Mutating a nanobody against a TetR-family repressor

The target is a tetracycline repressor TetR C-terminal domain-containing protein: MARPRQQLLSPEIIADAAMRLVAKNGDFTIPGVAAALGVHPSSLYHHLPGGRLAIVHQMRQRLYSALDLGSSMDSSRPALDRLRQWMRAYRSATAQVPEAVTVLVGAQVEDRPTLEIYEALFVILRDAGVPREQRVAASAMIDAVVLGSAVDAGSPVPLWRIGAEDLPELRDVAATDDDERRNESGFELAVDAVVVAVASMSRPG

The starting nanobody, numbered sequentially rather than by an antibody scheme: QVQLQESGGGLVQPGGSLRLSCAASGTSSSLNAAGWYRQAPGKERELVASILIFDLLTYAESVEGRFTISRDNVKNTLYLQMNSLKPEDTAMYYCRDKTTGSWGQGTQVTVSS

Structure prediction before any mutation:
């Protein structure tokens, strides 16, 4: 009688368990992941020796490995159209688990799928004519928009709860259809604003 | 643009069952990352169940073991099977496409005490 292969624990299975805890609770712990998988915490370390940081890297790989950047890297297309597509693709992938953003941003980026997302952005900024010395600042602006929108996708609906307070401007918009669509509509406005800003960086004075 | 339409709500007695459906239509709709949420009067909308990337399923603790989320990719429809319903499950139930952020209009579930 052959023993079944021990396939219940792998880096991917550990990362998937962590992802479920993050989606449910906003974070994970090593004991929590071990409990969810029915194993001792030392078993997680055996498969992912870097502990929490290694789990976070594997979560990034799981979240971003299927992200299609192909057309955003197509140099035959206008760079600003590629930027719009890059922003939408990255935001869409990240917003699948909004709760993960705070967990992911707490760790240095060193996994290949996430590094390739940023490489594509820098290629786009170069092709858009952004001077080399401004590209990091531009990337930081764009990253803040994408990640901020992805975090906001997990915000309460409605966002604002107003009691007896005399706040007429906020009361006029709270719990409306516009409030309900706030995240989706706000992101598209931000994409338009970013494209304008990047275009202006390519114009010497 | 994704349009989401929920159905299957209604009035049911405690211990009863309902099956909610969410049909997705429009450009590039797939419900690859999607979920069911609910909102009782005066409360914030809360997650009930979701399908994450790679078909990972999550459930709120209050519904685990009683509710089952599933998806039919051919019909582009998300389902929520709700068994052993309790008065606390009374709420407007919403479908969400997490990749676009779009919400459906909701379907009311009322569990009479």
């Amino acid at each position: 009688m052959a023993r079944p292969r021990q396939q219940l624990l792998s880096p991917e299975i550990i990362a998937d368990a962590a992802m479920r805890l993050v989606a449910k609770n906003g974070d994970f712990t090593i004991p929590g992941v071990a409990a969810a998988l029915g194993v001792h915490p030392s078993s997680l370390y055996h498969h992912l020796p870097g502990g929490r940081l290694a789990i976070v890297h594997q979560m990034r790989q799981r979240l971003y490995s299927a992200l299609d950047l192909g057309s955003s890297m197509d140099s035959s297309r206008p760079a600003l159209d590629r930027l719009r597509q890059w922003m939408r693709a990255y935001r869409s992938a990240t917003a699948q688990v909004p709760e993960a953003v705070t967990v992911l941003v707490g760790a240095q980026v060193e996994d290949r799928p996430t590094l390739e997302i940023y490489e594509a952005l820098f290629v786009i900024l170069r092709d858009a004519g952004v001077p080399r010395e401004q590209r990091v600042a531009a990337s930081a602006m764009i990253d803040a928009v994408v990640l901020g929108s992805a975090v906001d996708a997990g915000s309460p609906v409605p966002l604002w709860r107003i009691g007896a307070e005399d706040l007429p401007e906020l009361r006029d918009v709270a719990a409306t259809d516009d409030d309900e669509r706030r995240n989706e509509s706000g992101f598209e406005l931000a994409v338009d604003a970013v494209v304008v800003a990047v275009a202006s960086m390519s114009r010497p004075g | 643009q994704v349009q989401l339409q929920e159905s299957g709500g209604g009035l049911v007695q405690p211990g009863g069952s309902l099956r909610l459906s969410c049909a997705a239509s429009g450009t590039s709709s797939s419900l690859n990352a999607a979920g069911w949420y609910r909102q009782a009067p005066g409360k914030e909308r809360e997650l009930v169940a979701s399908i994450l990337i790679f078909d990972l399923l999550t459930y709120a603790e209050s519904v685990e073991g009683r509710f089952t989320i599933s998806r039919d990719n051919v019909k582009n429809t998300l389902y929520l099977q709700m068994n052993s319903l309790k008065p606390e499950d009374t709420a407007m139930y919403y479908c969400r496409d997490k990749t676009t952020g779009s919400w459906g209009q909701g379907t009311q579930v009322t569990v009479s005490s």

The site is mostly helical. The nanobody's CDR2 faces target Asp16 to Lys24, Arg62, Leu63, Gln96 and Val97. CDR3 lies near target Arg91, Ser92, Gln96 and Ala153, while the framework reaches target Val157 and Glu180. Below, mutated residues are the binder's and their contact partners are the target's. All structures and outcomes are model predictions, so experiments might disagree.

1. Benchmarked against the starting design, the variant with threonine 100 to proline and serine 102 to alanine ranks lower for predicted binding. The original CDR3 residues only graze the target near Glu184, yet the variant cannot be placed reliably. Proline may restrict the loop's shape.

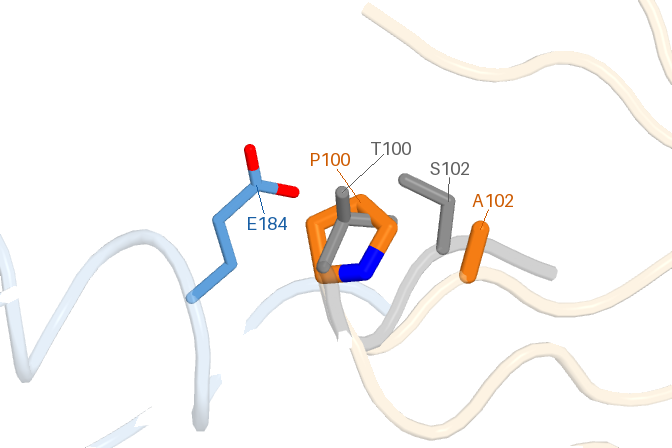
Threonine 100 to proline and serine 102 to alanine near Glu184, with old side chains gray, new ones orange and target residues blue. Dashes in these pictures mark polar contacts in a single prediction; the text goes by what most predictions agree on, which may be fewer bonds.

2. Basically, isoleucine 53 to aspartate with leucine 57 to aspartate pushes predicted binding sharply upward. Ile53 rests against Arg62, Leu63 and Gln96, whereas Asp53 concentrates on Gln96, hydrogen bonding through both backbone and side chain. Leu57 only brushes Arg20, but Asp57 makes a salt bridge and a backbone hydrogen bond there. Polar partners plausibly suit these polar target residues, though the credit is shared. This becomes the current lead.

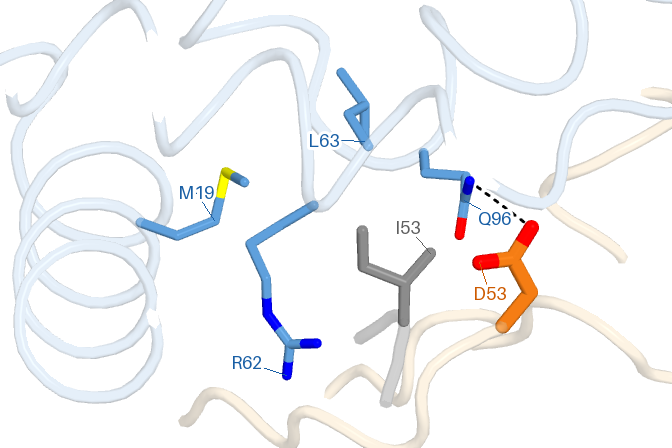
Isoleucine 53 to aspartate, with target Met19, Arg62, Leu63 and Gln96.

3. The modelled interface after threonine 99 to isoleucine and glycine 101 to valine is less stable. Ile99 keeps the backbone hydrogen bond to Arg91 but drops the one to Ser92. Val101 gains contact with Ala153 and Asn183, while binder Arg45 loses its backbone pairing with Val157. The added bulk may shift the nanobody.

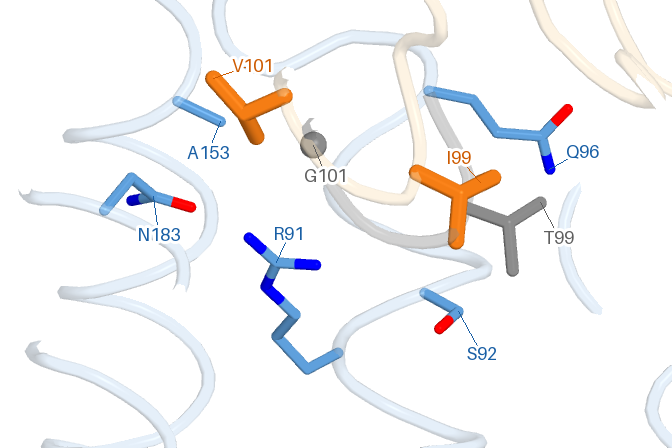
Threonine 99 to isoleucine and glycine 101 to valine, with target Arg91, Ser92, Ala153 and Asn183.

4. Per the model, combining leucine 56 to histidine, threonine 99 to serine and threonine 100 to tyrosine probably lowers affinity a lot. No dependable pose emerges. Leu56 normally covers Asp16, Met19 and Arg20, and a polar ring may fit there poorly, but the CDR3 mutations could also be responsible.

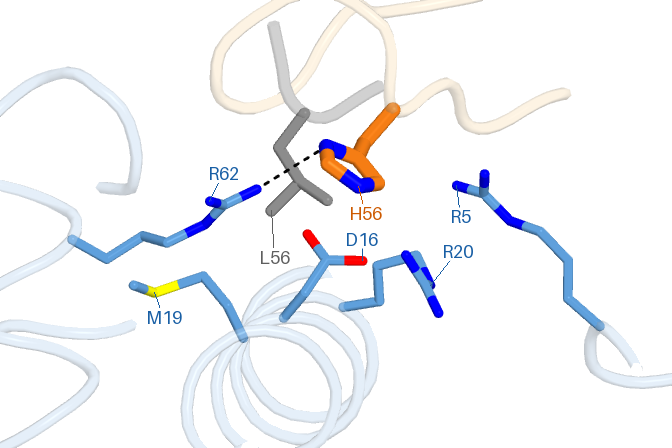
Leucine 56 to histidine, with target Asp16, Met19 and Arg20.

5. Against the current lead, phenylalanine 54 to tryptophan, leucine 56 to proline and aspartate 57 to serine together rank far lower for predicted binding. Trp54 extends beyond Arg62 and Leu63, adding a hydrogen bond to Asp16. However, Pro56 loses steady contact, Ser57 gives up both bonds to Arg20, and binder Asp53 stops hydrogen bonding to Gln96. Those losses seem to outweigh the gains.

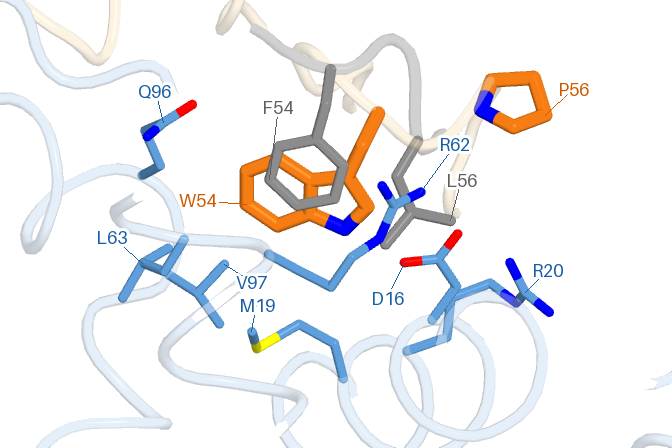
Phenylalanine 54 to tryptophan and leucine 56 to proline, with target Asp16, Met19, Arg20 and Arg62.

6. Leucine 56 to valine, aspartate 57 to glutamine and threonine 100 to lysine basically leave predicted binding where it is. Val56 still meets Asp16 and Arg20, and binder Phe54 picks up Met19 in its place. Lys100 stays peripheral. Gln57 hardly reaches Arg20, suggesting that the salt bridge is dispensable. The current lead stays.

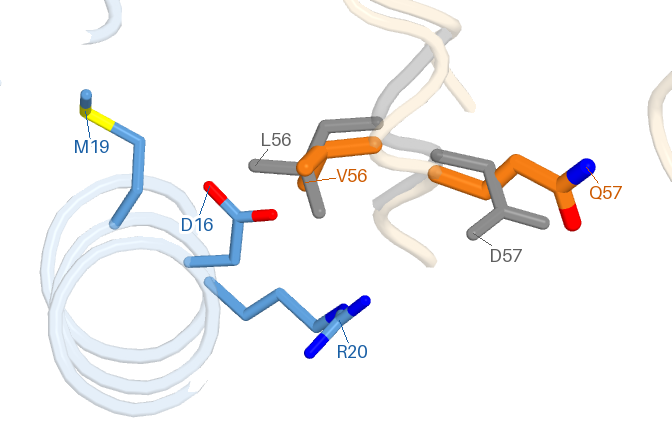
Leucine 56 to valine and aspartate 57 to glutamine, with target Asp16, Met19 and Arg20.

7. After arginine 96 to tyrosine and lysine 98 to tryptophan, the interface is predicted to be much less stable. Binder Arg96 and Lys98 normally hydrogen bond to the backbones of target Ala153 and Gln96, respectively. Stiff aromatics probably cannot mimic these long, flexible donors, and the variant has no trustworthy pose.

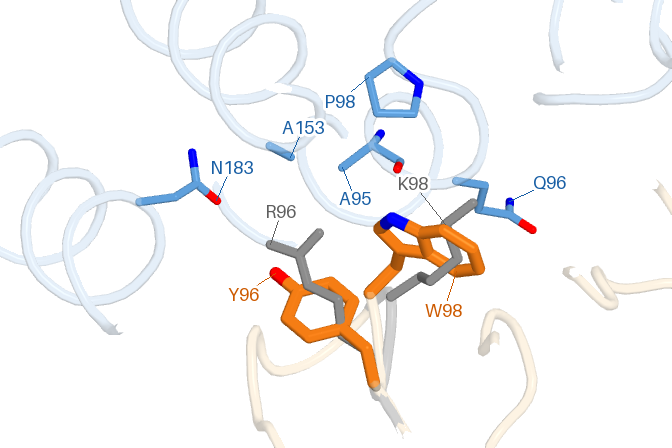
Arginine 96 to tyrosine and lysine 98 to tryptophan, overlaid on the earlier design's pose, with target Gln96 and Ala153.

8. The model says leucine 56 to glycine with threonine 58 to serine probably cuts affinity heavily. Both mutations remove carbon that lies against the target helix spanning Asp16, Met19, Arg20 and Ala23. The pose becomes uncertain, plausibly because too little surface is buried.

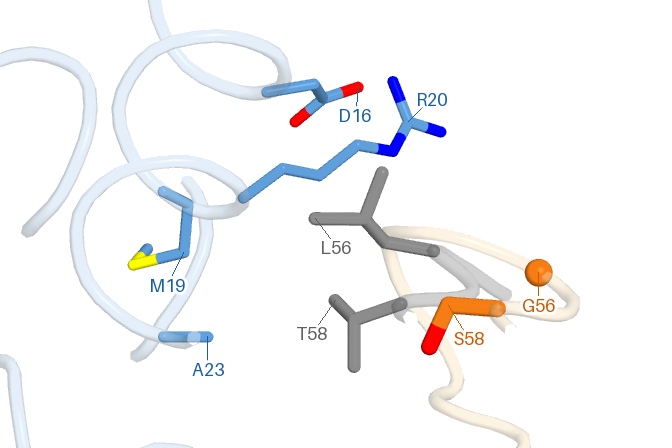
Leucine 56 to glycine and threonine 58 to serine, with target Met19, Arg20 and Ala23.

9. Compared with the current lead, tyrosine 59 to arginine plus threonine 99 to proline ranks far lower for predicted binding. Contacts at both positions hardly change, so they don't explain the drop. Elsewhere, binder Thr58 leaves Ala23 and binder Glu64 loses its salt bridge to Lys24, a positive residue that Arg59 might repel.

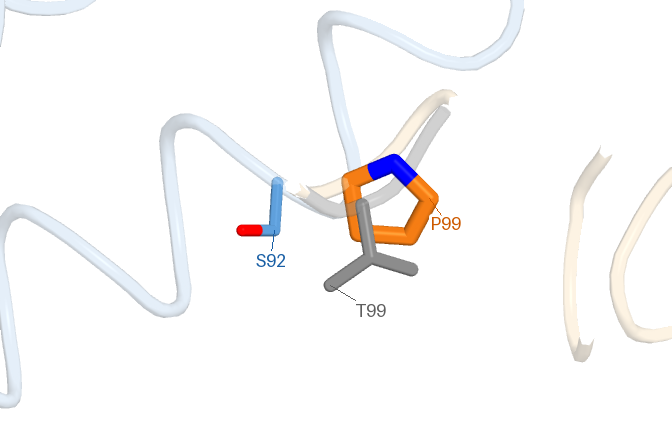
Threonine 99 to proline beside target Ser92.

10. Changing leucine 52 to serine, aspartate 53 to serine and lysine 98 to tyrosine pushes computed binding steeply downward. Ser53 preserves the hydrogen bonds to Gln96 but not the close packing. Ser52 largely withdraws from Gln96 and Val97, and Tyr98 loses the bond to Gln96's backbone. Hydrogen bonds from position 53 alone apparently cannot hold this patch.

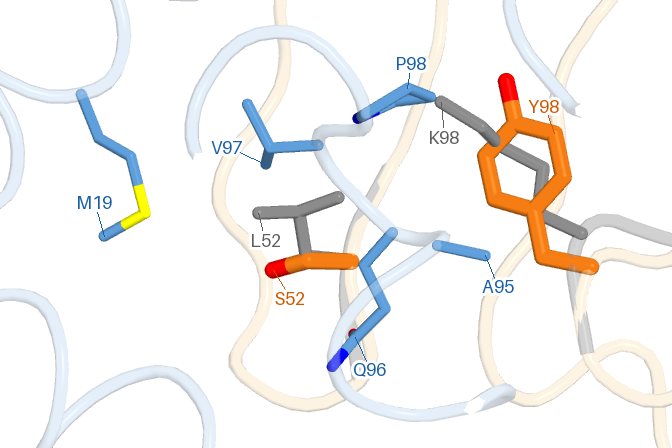
Leucine 52 to serine and lysine 98 to tyrosine, with target Gln96 and Val97.

11. The modelled interface after threonine 58 to valine and threonine 99 to glycine is more stable. Swapping hydroxyl for methyl moves position 58 from Arg20 and Ala23 to Ala23 and Lys24, a reasonable setting for a nonpolar group. Gly99 keeps the backbone bond to Ser92 while binder Thr100 takes over the one to Arg91, perhaps helped by glycine's flexibility. Both mutations carry forward in the current lead.

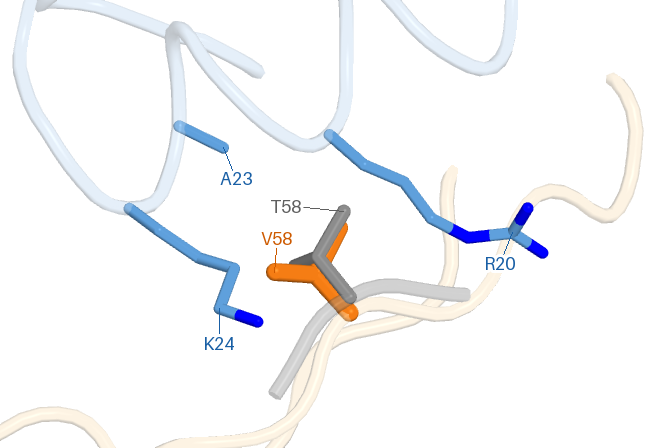
Threonine 58 to valine, with target Arg20, Ala23 and Lys24.

12. Per the model, aspartate 53 to valine, phenylalanine 54 to proline and glycine 99 to threonine probably lower affinity. Val53 trades the Gln96 hydrogen bonds for contact with Met19 and Arg62. Pro54 bonds to Arg62 through its backbone but has no aromatic ring to lay against Arg62 and Leu63. Thr99 undoes part of the previous step, so the cause is mixed.

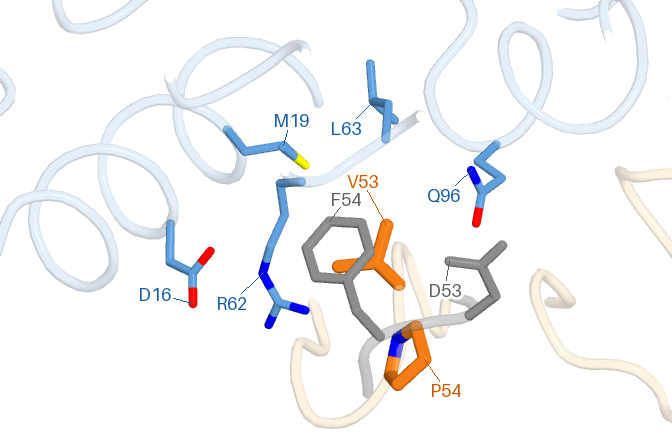
Aspartate 53 to valine and phenylalanine 54 to proline, with target Met19, Arg62, Leu63 and Gln96.

13. Benchmarked against the current lead, leucine 52 to glutamine, phenylalanine 54 to aspartate and serine 102 to tyrosine rank far lower for predicted binding. The pose is unresolved. Polar groups replace the hydrophobic ones facing Val97 and Leu63, and tyrosine replaces a small residue now hydrogen bonded to Glu184. Any of these could hurt.

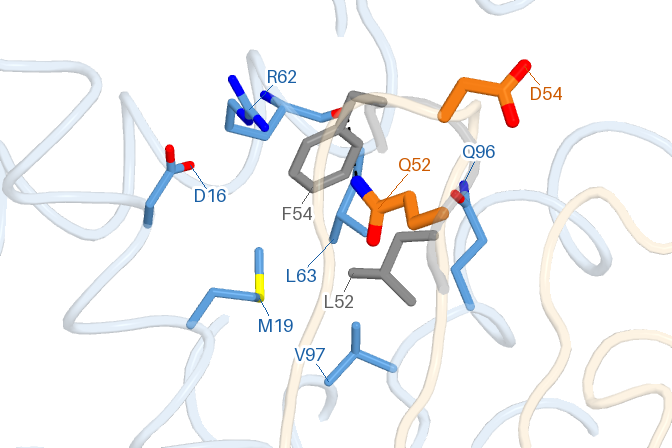
Leucine 52 to glutamine and phenylalanine 54 to aspartate, with target Arg62, Leu63 and Val97.

14. Basically, valine 58 to glutamine with threonine 100 to arginine moves predicted binding nowhere. Gln58 only skims Ala23 and Lys24, and binder Glu64 loses its salt bridge, so neither interaction looks essential. Arg100 retains the bond to Arg91, which needs only backbone. The current lead is unchanged.

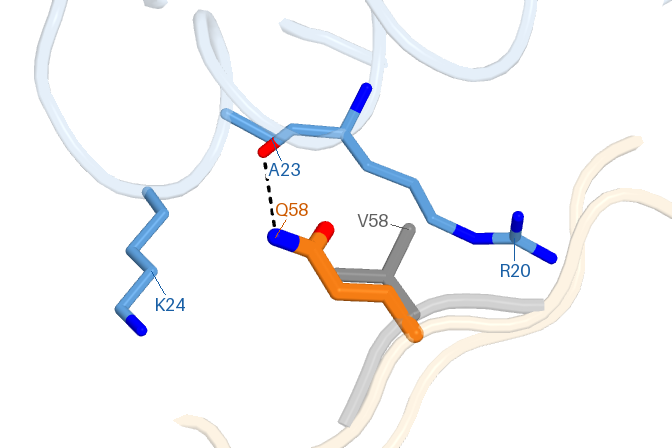
Valine 58 to glutamine, with target Arg20, Ala23 and Lys24.

15. With phenylalanine 54 to tyrosine and arginine 96 to serine, the computed interface is much less stable. Tyr54 keeps Arg62 but loses Leu63. Ser96 appears too short to reach Ala153, and binder Lys98 lets go of target Gln96, hinting that binder Arg96 helps organize CDR3.

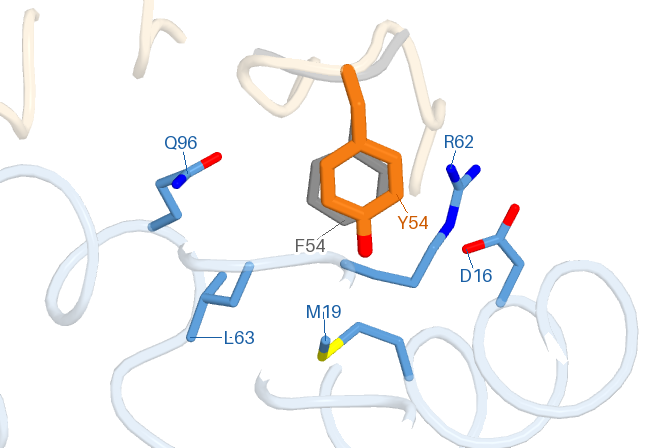
Phenylalanine 54 to tyrosine, with target Arg62, Leu63 and Gln96.

16. According to the model, aspartate 57 to glutamine with tyrosine 59 to glutamate probably does not alter affinity. Gln57 keeps the backbone bond to Arg20 without the salt bridge, again suggesting the charge is optional. Glu59, like the tyrosine, only brushes Lys24. Neither mutation is kept.

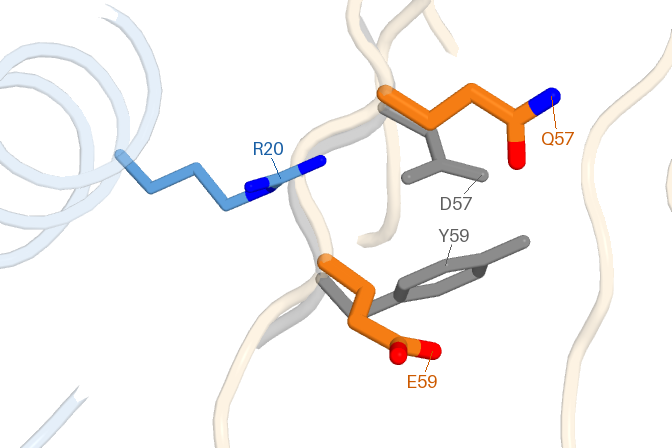
Aspartate 57 to glutamine and tyrosine 59 to glutamate, with target Arg20.

17. Next to the current lead, leucine 56 to isoleucine plus threonine 100 to serine ranks lower for predicted binding. Ile56 meets the same three residues as leucine. Ser100 loses the backbone bond to Arg91, though binder Gly99 picks it up, and binder Asp57 loses its salt bridge. These modest shifts don't clearly explain the result.

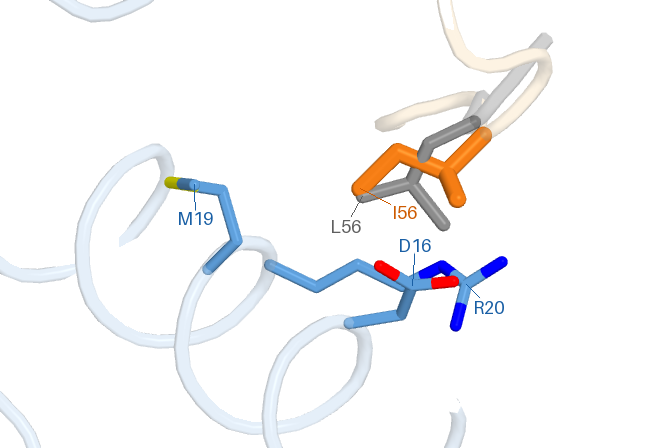
Leucine 56 to isoleucine, with target Asp16, Met19 and Arg20.

18. Serine 28 to threonine, phenylalanine 54 to tryptophan and aspartate 57 to threonine push predicted binding upward. Position 28 makes no lasting contact either way, and Thr57 keeps just the backbone bond to Arg20. Trp54 retains Arg62 and Leu63, adds Met19, and can donate a hydrogen bond from its ring NH to Asp16. It is the likeliest contributor, though never tested alone. Unlike in step 5, Leu56 and the Asp53 bonds remain. All three mutations are kept.

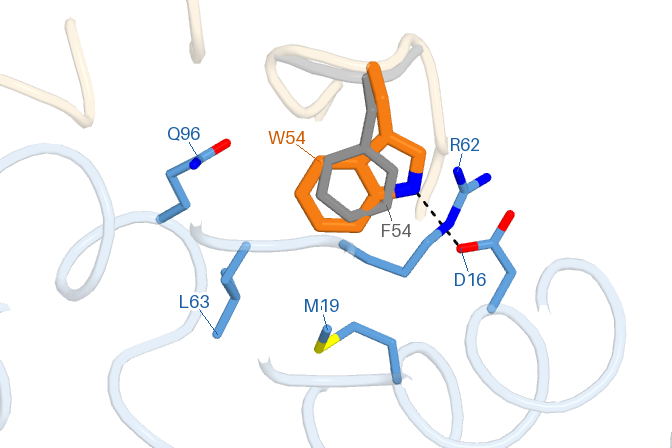
Phenylalanine 54 to tryptophan, with target Asp16, Met19, Arg62 and Leu63.

The step 18 design is the best overall, with a confidently modelled interface and far better predicted binding than the start: QVQLQESGGGLVQPGGSLRLSCAASGTTSSLNAAGWYRQAPGKERELVASILDWDLTVYAESVEGRFTISRDNVKNTLYLQMNSLKPEDTAMYYCRDKGTGSWGQGTQVTVSS

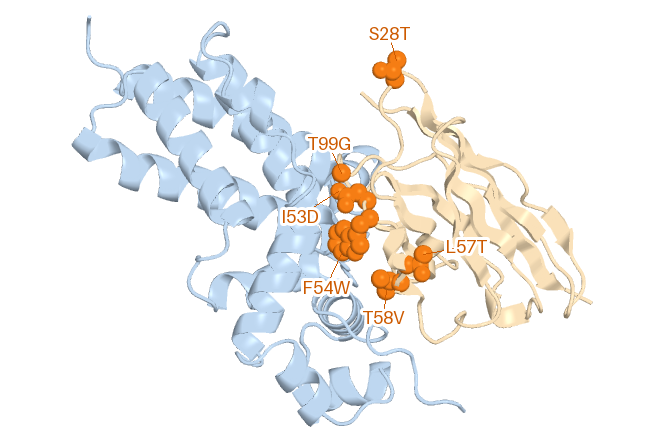
The final complex, target pale blue and binder pale orange, with side chains that differ from the start as orange spheres.

So what does this target want? The predictions favor a CDR2 that mixes hydrophobic coverage with well-placed hydrogen bonds. That means Leu52 against Gln96 and Val97, Asp53 bonding to Gln96, Trp54 spanning Asp16, Met19, Arg62 and Leu63, and an aliphatic residue, preferably leucine, at 56. Binder position 57 needs no charge and can hold Arg20 through its backbone, while Val58 suits Ala23.

In CDR3 they favor long donors at binder positions 96 and 98, glycine at 99 near Arg91 and Ser92, and Ser102 beside Glu184. Framework Arg45 and Trp103 hold the far edge at Val157 and Glu180.

Avoid polar replacements at 52, glycine, proline or histidine at 56, proline in CDR3, and replacing binder Arg96 or Lys98. Every step changes several residues at once, so treat these preferences as inferences.